User: An aspartate sits on a helix in the middle of this site, on the N-terminal TPP-binding domain of a thiamine pyrophosphate enzyme from Pseudomonadota. The binder is a nanobody, numbered sequentially along its chain.

Target: MDVHDMIHDRLRETGVTLAATLPDDWVAPLIGRIDRDPEMRHVPVAREAEAIAVCSGAFFGGVRSVAVMGATGLLTCMGELATLNLRHQIPVFIVASRRGSIDDHRVYQEVQGRRTFAVLDAYDFPYHVVERTEDLGCIPDAYEACRLQKRPFVLFLARKLVKGAAA

Starting nanobody: QVQLQESGGGLVQSGGSLRLSCAASRNTDGIRIFGWYRQAPGNQRELVASIYKGIPPFYVDSVKGRFTISRDIAENTVYLQMNSLNPEDTAVYYCKGTEYYYGDYEDYWGKGTQVTVSS

Co-folded model of the target and the binder:
Amino acid sequence: MDVHDMIHDRLRETGVTLAATLPDDWVAPLIGRIDRDPEMRHVPVAREAEAIAVCSGAFFGGVRSVAVMGATGLLTCMGELATLNLRHQIPVFIVASRRGSIDDHRVYQEVQGRRTFAVLDAYDFPYHVVERTEDLGCIPDAYEACRLQKRPFVLFLARKLVKGAAA
Amino acid sequence: QVQLQESGGGLVQSGGSLRLSCAASRNTDGIRIFGWYRQAPGNQRELVASIYKGIPPFYVDSVKGRFTISRDIAENTVYLQMNSLNPEDTAVYYCKGTEYYYGDYEDYWGKGTQVTVSS
Repeated sequence: MDVHDMIHDRLRETGVTLAATLPDDWVAPLIGRIDRDPEMRHVPVAREAEAIAVCSGAFFGGVRSVAVMGATGLLTCMGELATLNLRHQIPVFIVASRRGSIDDHRVYQEVQGRRTFAVLDAYDFPYHVVERTEDLGCIPDAYEACRLQKRPFVLFLARKLVKGAAA
Repeated sequence: QVQLQESGGGLVQSGGSLRLSCAASRNTDGIRIFGWYRQAPGNQRELVASIYKGIPPFYVDSVKGRFTISRDIAENTVYLQMNSLNPEDTAVYYCKGTEYYYGDYEDYWGKGTQVTVSS
């Protein structure tokens, strides 16, 4: 079973029926599965803040939803997450690729990775990084944590999870 | 059906510590989330800390670094270690367990235990 099938299955297990998505190379196969799923409403959007708005609206409609994007795109909507979701206690569950601009072992990549998490910590946004397929069972747990904590929750998909080991 | 029973509350001076326990009436394998909530007079019940099967525990800002949630699966018990208590921590503390499957969920609440922090 492909890792993107497993992620999609876990989202279904969570009861998610709406997904707002942005293109990203690492999650494109997942987005394709969402798009073909007749029991999941796929809302492709042009900007990450639109995904946040769609999922925030779904919350008020009693609809379980997920926003799917890349980590770089996530950083573009921190203001919206703080002023809408955190301030007003509106949960939004975000699945993001943990891709930096360069995926290798260079010092620049390590600094960018730490900066992403430091930004989330500064906003008090909980997050978790999934690195192995056997840990994907955490997706329903993370979703319920998001709902209970009443704030944004980011589940990062590590490179080795979605692209496999480099060698 | 699971029954939850809190214990360990009481009166403590500011700066003191308490350890709350939440004992389940039977095996809790199906309960994936436990949380501690508190309710001060005139306020809504609010989440304090939660512990999950597959992700790290969560703490609200007002208790980070002072409170620790833990779970003993073998004893079917969840704990809240509360250190450096202050009067603002005064509340009835409730344990909650949550089962869920495909978006359906069921919550189990304890009856609460009073924590009073005097200055």

How do they meet?

Advisor: That aspartate, target D141, forms a salt bridge with binder R32 in CDR1 and hydrogen bonds with G54 in CDR2 and Y100 in CDR3. CDR2 also covers the target's H128, C138, A145 and Q149, while CDR3 reaches its E13. The structures and every effect on binding described here are computed predictions, not measurements.

User: What happens with R to N at position 32 and I to T at position 55?

Advisor: The variant scores far below the starting design and has no reliable pose. Binder R32 supplied the charge pairing with target D141, and I55 lay against H128, C138, A142 and F153. Asparagine is neutral and threonine is smaller and more polar, so either swap could be responsible.

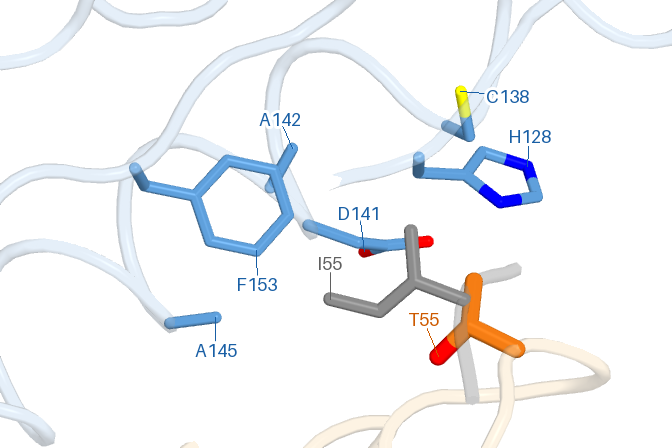
I to T at position 55, overlaid on the starting pose near target H128, C138 and F153, with old side chains gray, new ones orange and target residues blue. In every panel, a dashed line is a polar contact in that particular model; the text goes by what most predictions agree on, which may be fewer bonds.

User: And Y to L at position 52 with K to R at position 53?

Advisor: This is expected to be a much weaker binder than the start, again with no dependable placement. Binder Y52 rested on target A145 and hydrogen-bonded to Q149, while K53 only grazed D141. Since arginine keeps the charge, losing the ring and its hydroxyl seems the likelier cause.

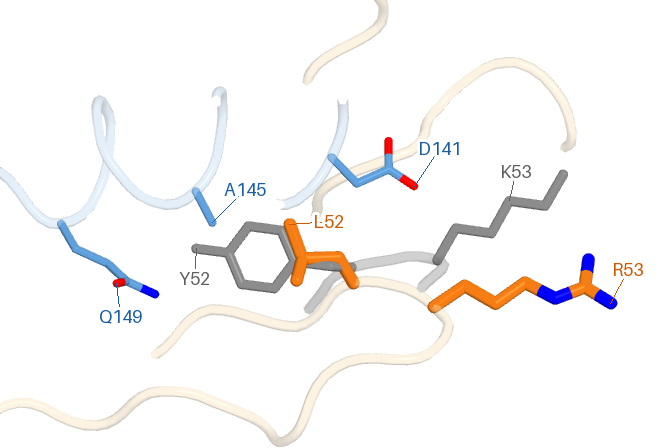
Y to L at position 52 and K to R at position 53, near target D141, A145 and Q149.

User: What about G to N at position 54 and F to L at position 58?

Advisor: It underperforms the start badly in silico, and its pose is uncertain. Binder G54 bonded to target D141 through its backbone, and F58 covered Q149 and R151. Without trustworthy new contacts, the cause stays open.

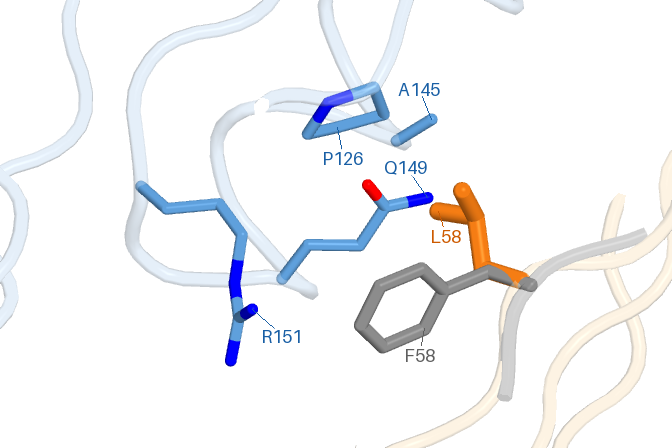
F to L at position 58, overlaid on the starting pose near target A145, Q149 and R151.

User: How about Y to F at position 52 and G to Y at position 54?

Advisor: This variant scores above the start and becomes the current lead. Binder F52 gives up the hydrogen bond to target Q149 and lies against D141, A145 and L148. Y54 keeps the backbone bond to D141 and adds a ring over G137, C138 and D141. A target glycine leaves room for a flat side chain, which may explain the fit. Binder K53 also gains a backbone bond to D141, and R32 a salt bridge to target E13, though it nears the positive R10.

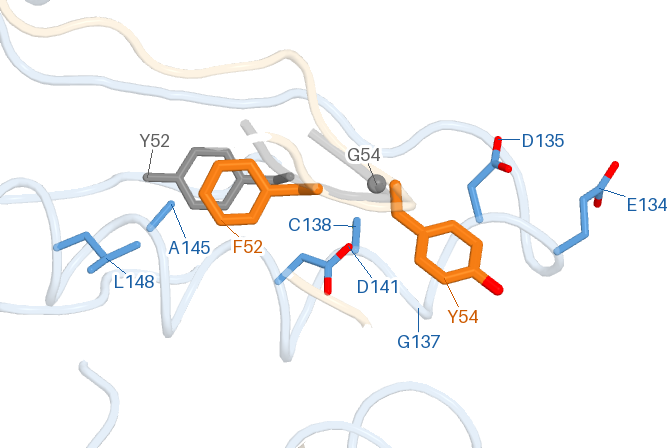
G to Y at position 54 and Y to F at position 52, near target G137, C138, D141 and A145.

User: From there, Y to F at position 54 and Y to R at position 105?

Advisor: The pair underperforms the current lead in silico. Binder F54 keeps the ring's contacts and adds target D135. In CDR3, R105 makes a salt bridge with target E144, but the tyrosine's packing and hydrogen bonds with R64 and E144 go. Binder Y100 also loses its bonds to P140 and D141. The new charge pair apparently cannot cover these losses.

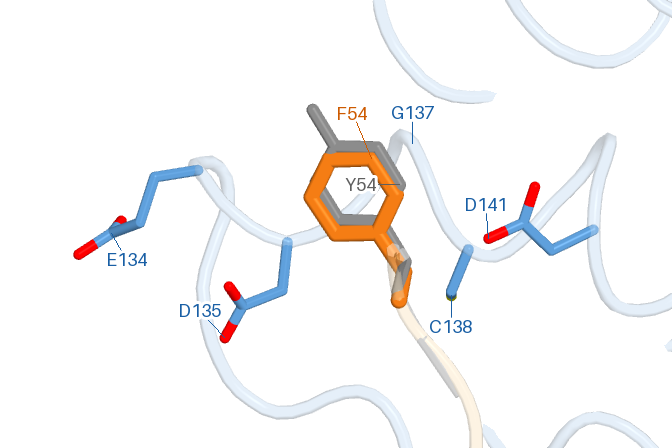
Y to F at position 54, near target D135, G137, C138 and D141.

User: What of R to S at position 32 and Y to T at position 54?

Advisor: A far weaker binder than the current lead is expected. Binder R32 reached target E13, G137, P140 and D141, whereas serine only brushes D141. T54 adds a hydrogen bond to D141, but its packing shrinks to C138. Both side chains are probably too short to cover the surface.

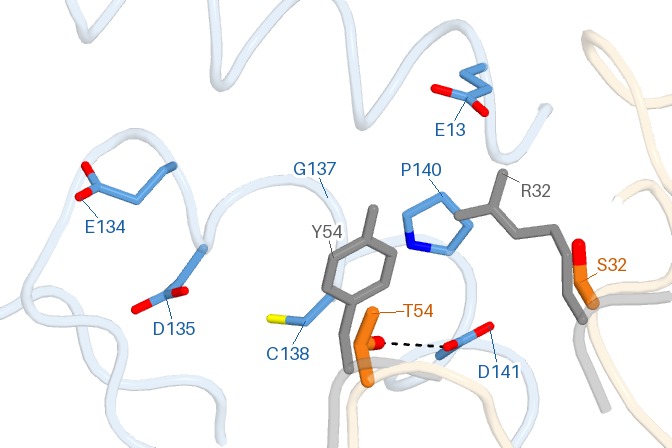
Y to T at position 54 and R to S at position 32, near target E13, G137, C138 and D141.

User: And F to I at position 52 with Y to K at position 102?

Advisor: That scores far below the current lead. Binder I52 still meets target D141 and A145 but misses L148. K102 loses the tyrosine's hold on target R12 and E13, and the whole pose shifts. A branched side chain may be a poor substitute for the flat ring at 52, though both swaps remove contacts.

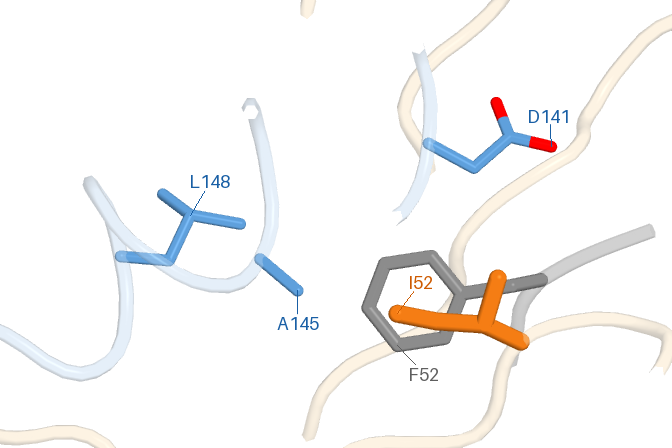
F to I at position 52, near target D141, A145 and L148.

User: How does S to I at position 50 fare with I to Y at position 55?

Advisor: It underperforms the current lead by a wide margin in silico. In CDR2, I50 now packs against target L148, which serine hardly reached. Y55 keeps H128 but trades C138 and D141 for A142, A145 and F153. The contacts alone don't explain such a drop, although the added bulk may disturb how the loop sits.

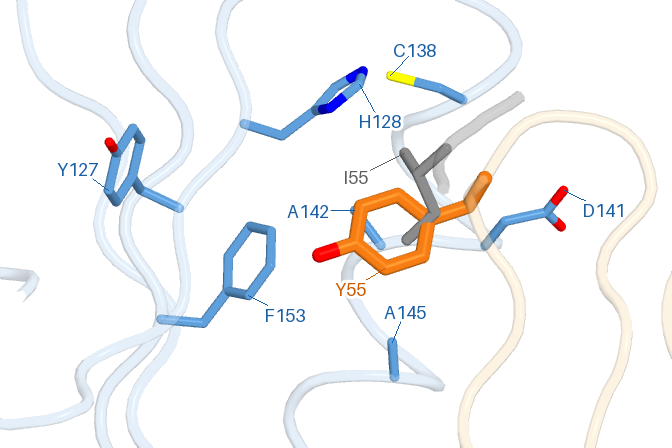
I to Y at position 55, near target H128, C138, A142, A145 and F153.

User: What about R to Y at position 32 and Y to H at position 102?

Advisor: This is expected to be a weaker binder than the current lead. Binder Y32 keeps only the packing on target P140, with no charge to offer E13 or D141. H102 scarcely reaches target E13, and binder Y100 loses its bonds to P140 and D141. Lost charge pairing and a looser CDR3 are both plausible causes.

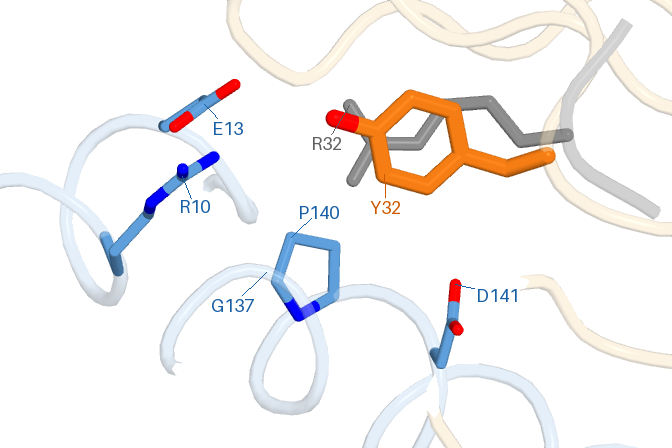
R to Y at position 32, near target E13, P140 and D141.

User: And I to N at position 33 with Y to K at position 54?

Advisor: In silico, it heavily underperforms the current lead. In CDR1, I33 rested on target E144, while the polar N33 only skims E144 and L148. Binder K54 keeps G137, C138 and the backbone bond to D141, but neither packs on that aspartate nor forms a salt bridge. Nearby acids evidently do not guarantee a lysine a partner.

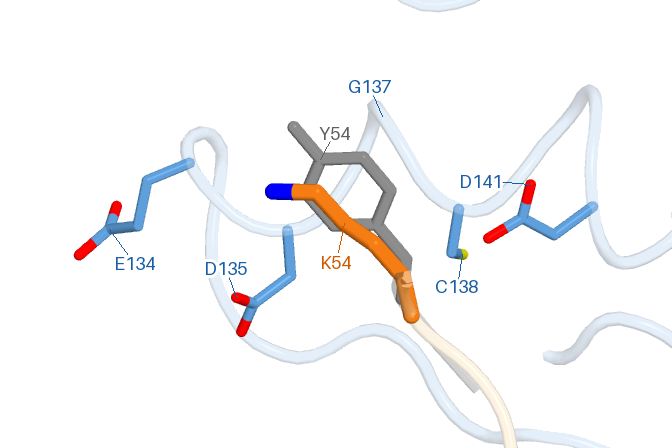
Y to K at position 54, near target G137, C138 and D141.

User: What about I to V at position 33 and Y to F at position 54?

Advisor: The variant scores below the current lead. Binder V33 still touches target E144, and F54 covers the tyrosine's patch plus D135. However, binder Y100 and Y102 lose hydrogen bonds to target D141 and E13, and binder K96 approaches the like-charged target R147. Both variants with F54 fall short, hinting that the hydroxyl matters, though its own contacts don't show why.

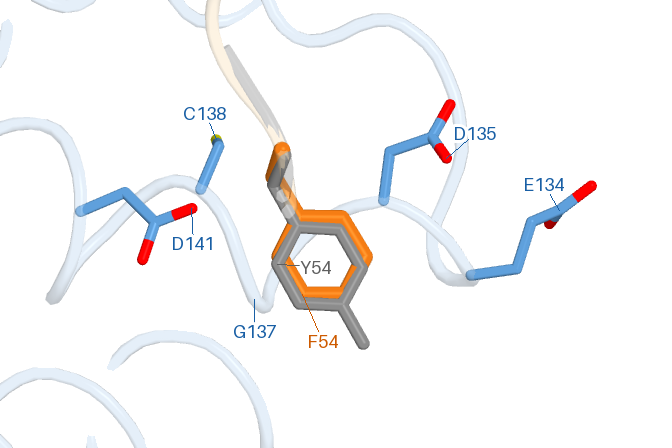
Y to F at position 54, beside target E134, D135, G137, C138 and D141.

User: How about F to I at position 58 and T to S at position 98?

Advisor: This one outperforms the current lead in silico and takes its place. Binder F58 touched only target Q149, whereas I58 settles against A145, L148 and Q149. A branched aliphatic group seems to suit that largely nonpolar helix face. Position 98 in CDR3 makes no lasting contact either way, so I58 is the likelier contributor, although it is not tested alone.

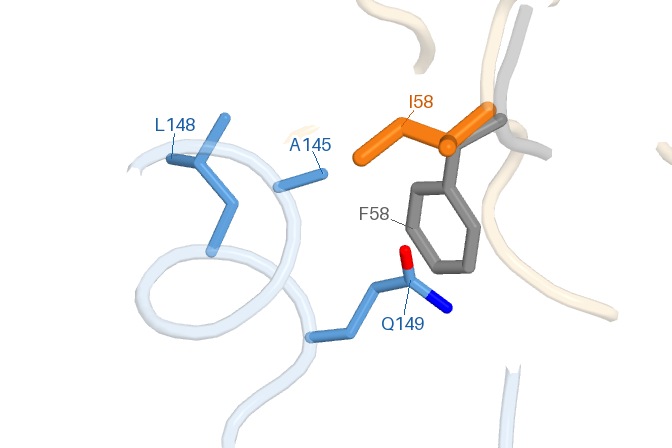
F to I at position 58, near target A145, L148 and Q149.

User: And I to F at position 58 with Y to G at position 102?

Advisor: It is expected to be a weaker binder than the new lead. Binder F58 again reaches only target Q149, and G102 loses the packing on target R12 and E13. That fits a preference for isoleucine at 58, but the missing tyrosine could also contribute.

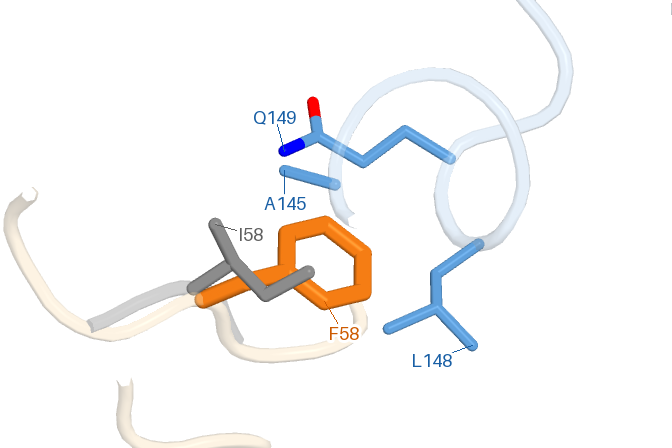
I to F at position 58, near target A145, L148 and Q149.

User: What of I to V at position 33 and S to T at position 50?

Advisor: It scores about level with the current lead, which stays. The shorter binder V33 slips off target E144, while the extra methyl of T50 meets L148. These small changes may cancel, or neither may matter much.

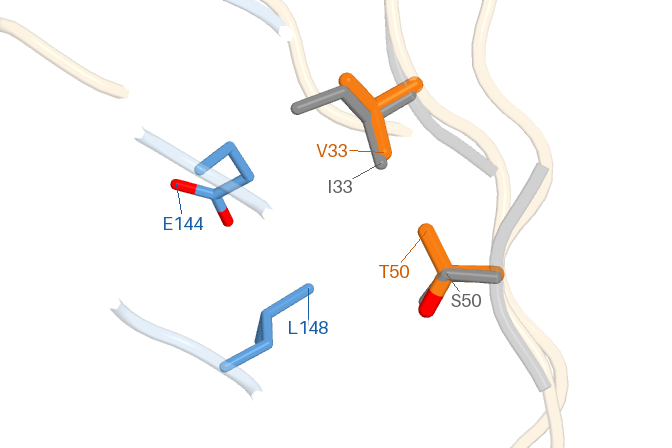
I to V at position 33 and S to T at position 50, near target E144 and L148.

User: And R to K at position 32 with Y to K at position 102?

Advisor: In silico it performs much like the current lead, so the swaps are not kept. Binder K32 pairs with target E13 instead of D141, leaving G137 and P140 but also the repulsive R10. K102 replaces the ring's packing with a backbone bond to target E13. Positive charge at 32 may matter more than its exact partner. With K102 tolerated here, I52 looks more suspect in the earlier pairing.

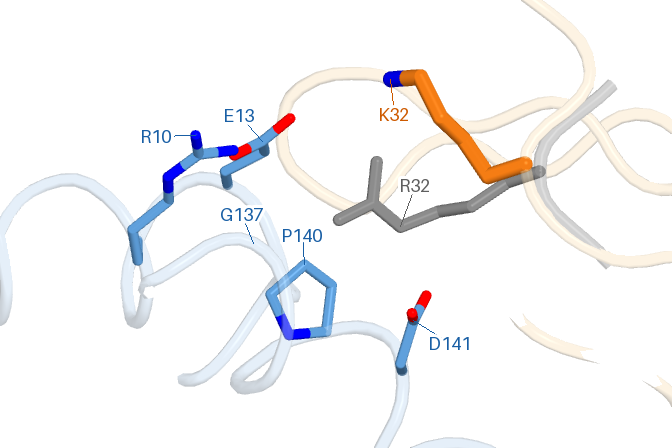
R to K at position 32, near target R10, E13, P140 and D141.

User: What about I to M at position 33 and Y to R at position 100?

Advisor: A stronger binder is expected, and it becomes the current lead. The swapped residues don't explain it directly. Binder M33 only grazes target E144 and L148, and R100 has no stable contact, whereas Y100 had come to lie along target E13, T14 and G15. The benefit may come from rearrangement: binder Y101 now packs on target P140 and bonds through its backbone to target R64, and framework D61 gains a salt bridge with target R151.

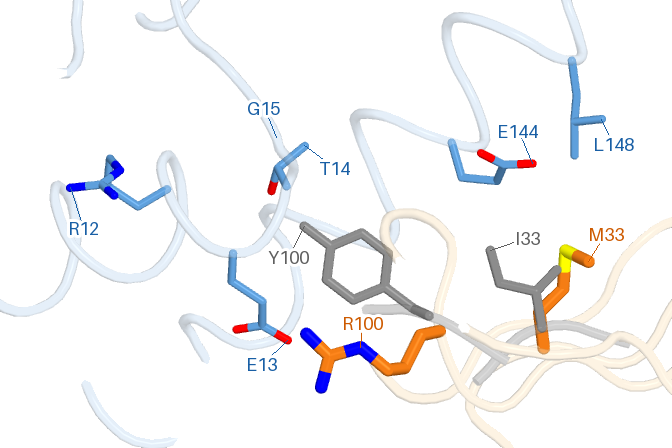
Y to R at position 100 and I to M at position 33, near target E13, T14, G15 and E144.

User: How about M to V at position 33 and F to Y at position 52?

Advisor: That scores far below the current lead. Binder V33 makes no lasting contact, and Y52 touches target D141, E144 and A145 just as phenylalanine did. However, binder I58 loses A145 and L148. Valine was tolerated in an earlier background, so the added hydroxyl may be unsettling the packing, though this remains an inference.

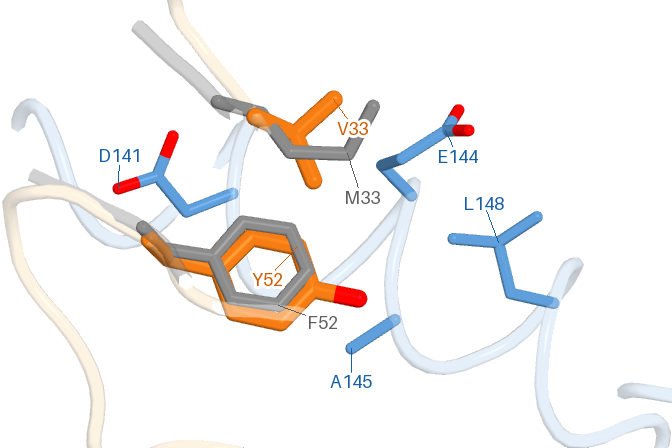
F to Y at position 52 and M to V at position 33, near target D141, E144, A145 and L148.

User: And F to G at position 52 with Y to H at position 102?

Advisor: It is expected to be a far weaker binder than the current lead, and no credible pose emerges. Glycine removes the binder ring that covered target D141, E144 and A145, probably leaving a gap. Histidine also replaces a tyrosine that lay against target T14, G15 and R64.

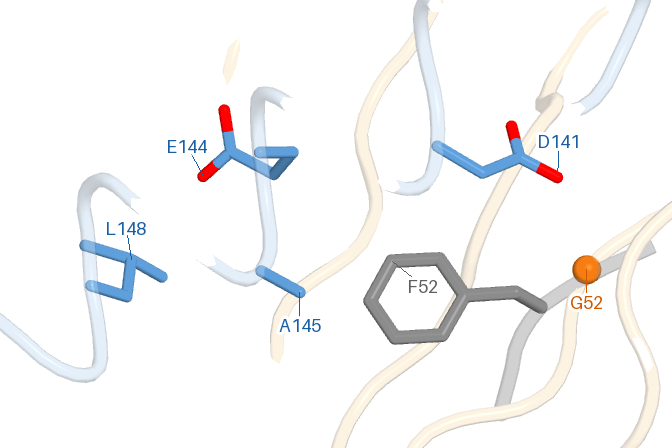
F to G at position 52, near target D141, E144, A145 and L148.

User: Which design comes out best overall?

Advisor: The lead carrying M33, F52, Y54, I58, S98 and R100. It scores far above the start, and its predicted interface is confident.

Final nanobody: QVQLQESGGGLVQSGGSLRLSCAASRNTDGIRMFGWYRQAPGNQRELVASIFKYIPPIYVDSVKGRFTISRDIAENTVYLQMNSLNPEDTAVYYCKGSERYYGDYEDYWGKGTQVTVSS

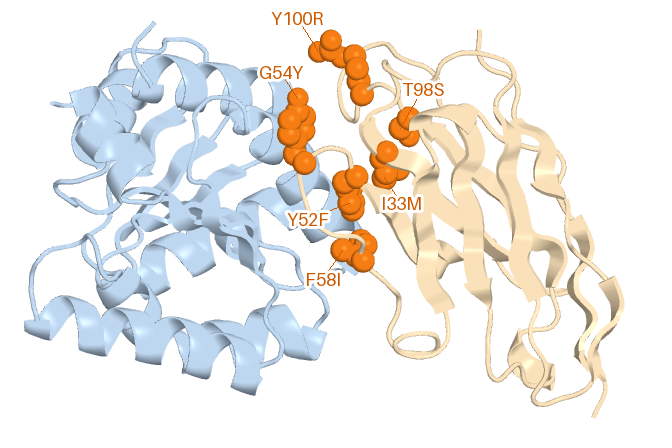
The final complex, with the target pale blue, the binder pale orange and side chains that differ from the start as orange spheres.

User: So what does this target want from a binder?

Advisor: The predictions favor surrounding target D141 with a positive side chain at binder position 32, backbone hydrogen bonds from 53 and 54, and the tyrosine at 101. In CDR2 they favor phenylalanine at 52 over target E144 and A145, tyrosine at 54 over G137 and C138, isoleucine at 55 against H128 and C138, and isoleucine at 58 against A145, L148 and Q149. At the edges, binder D61 pairs with target R151 and binder Y102 covers target T14, G15 and R64, though lysine at 102 is tolerated in one variant.

They argue against a neutral residue at 32, anything but phenylalanine at 52 once Y54 is in place, replacing that tyrosine, and either threonine or tyrosine at 55. Because every variant carries paired swaps, these preferences are inferred from patterns rather than established one residue at a time.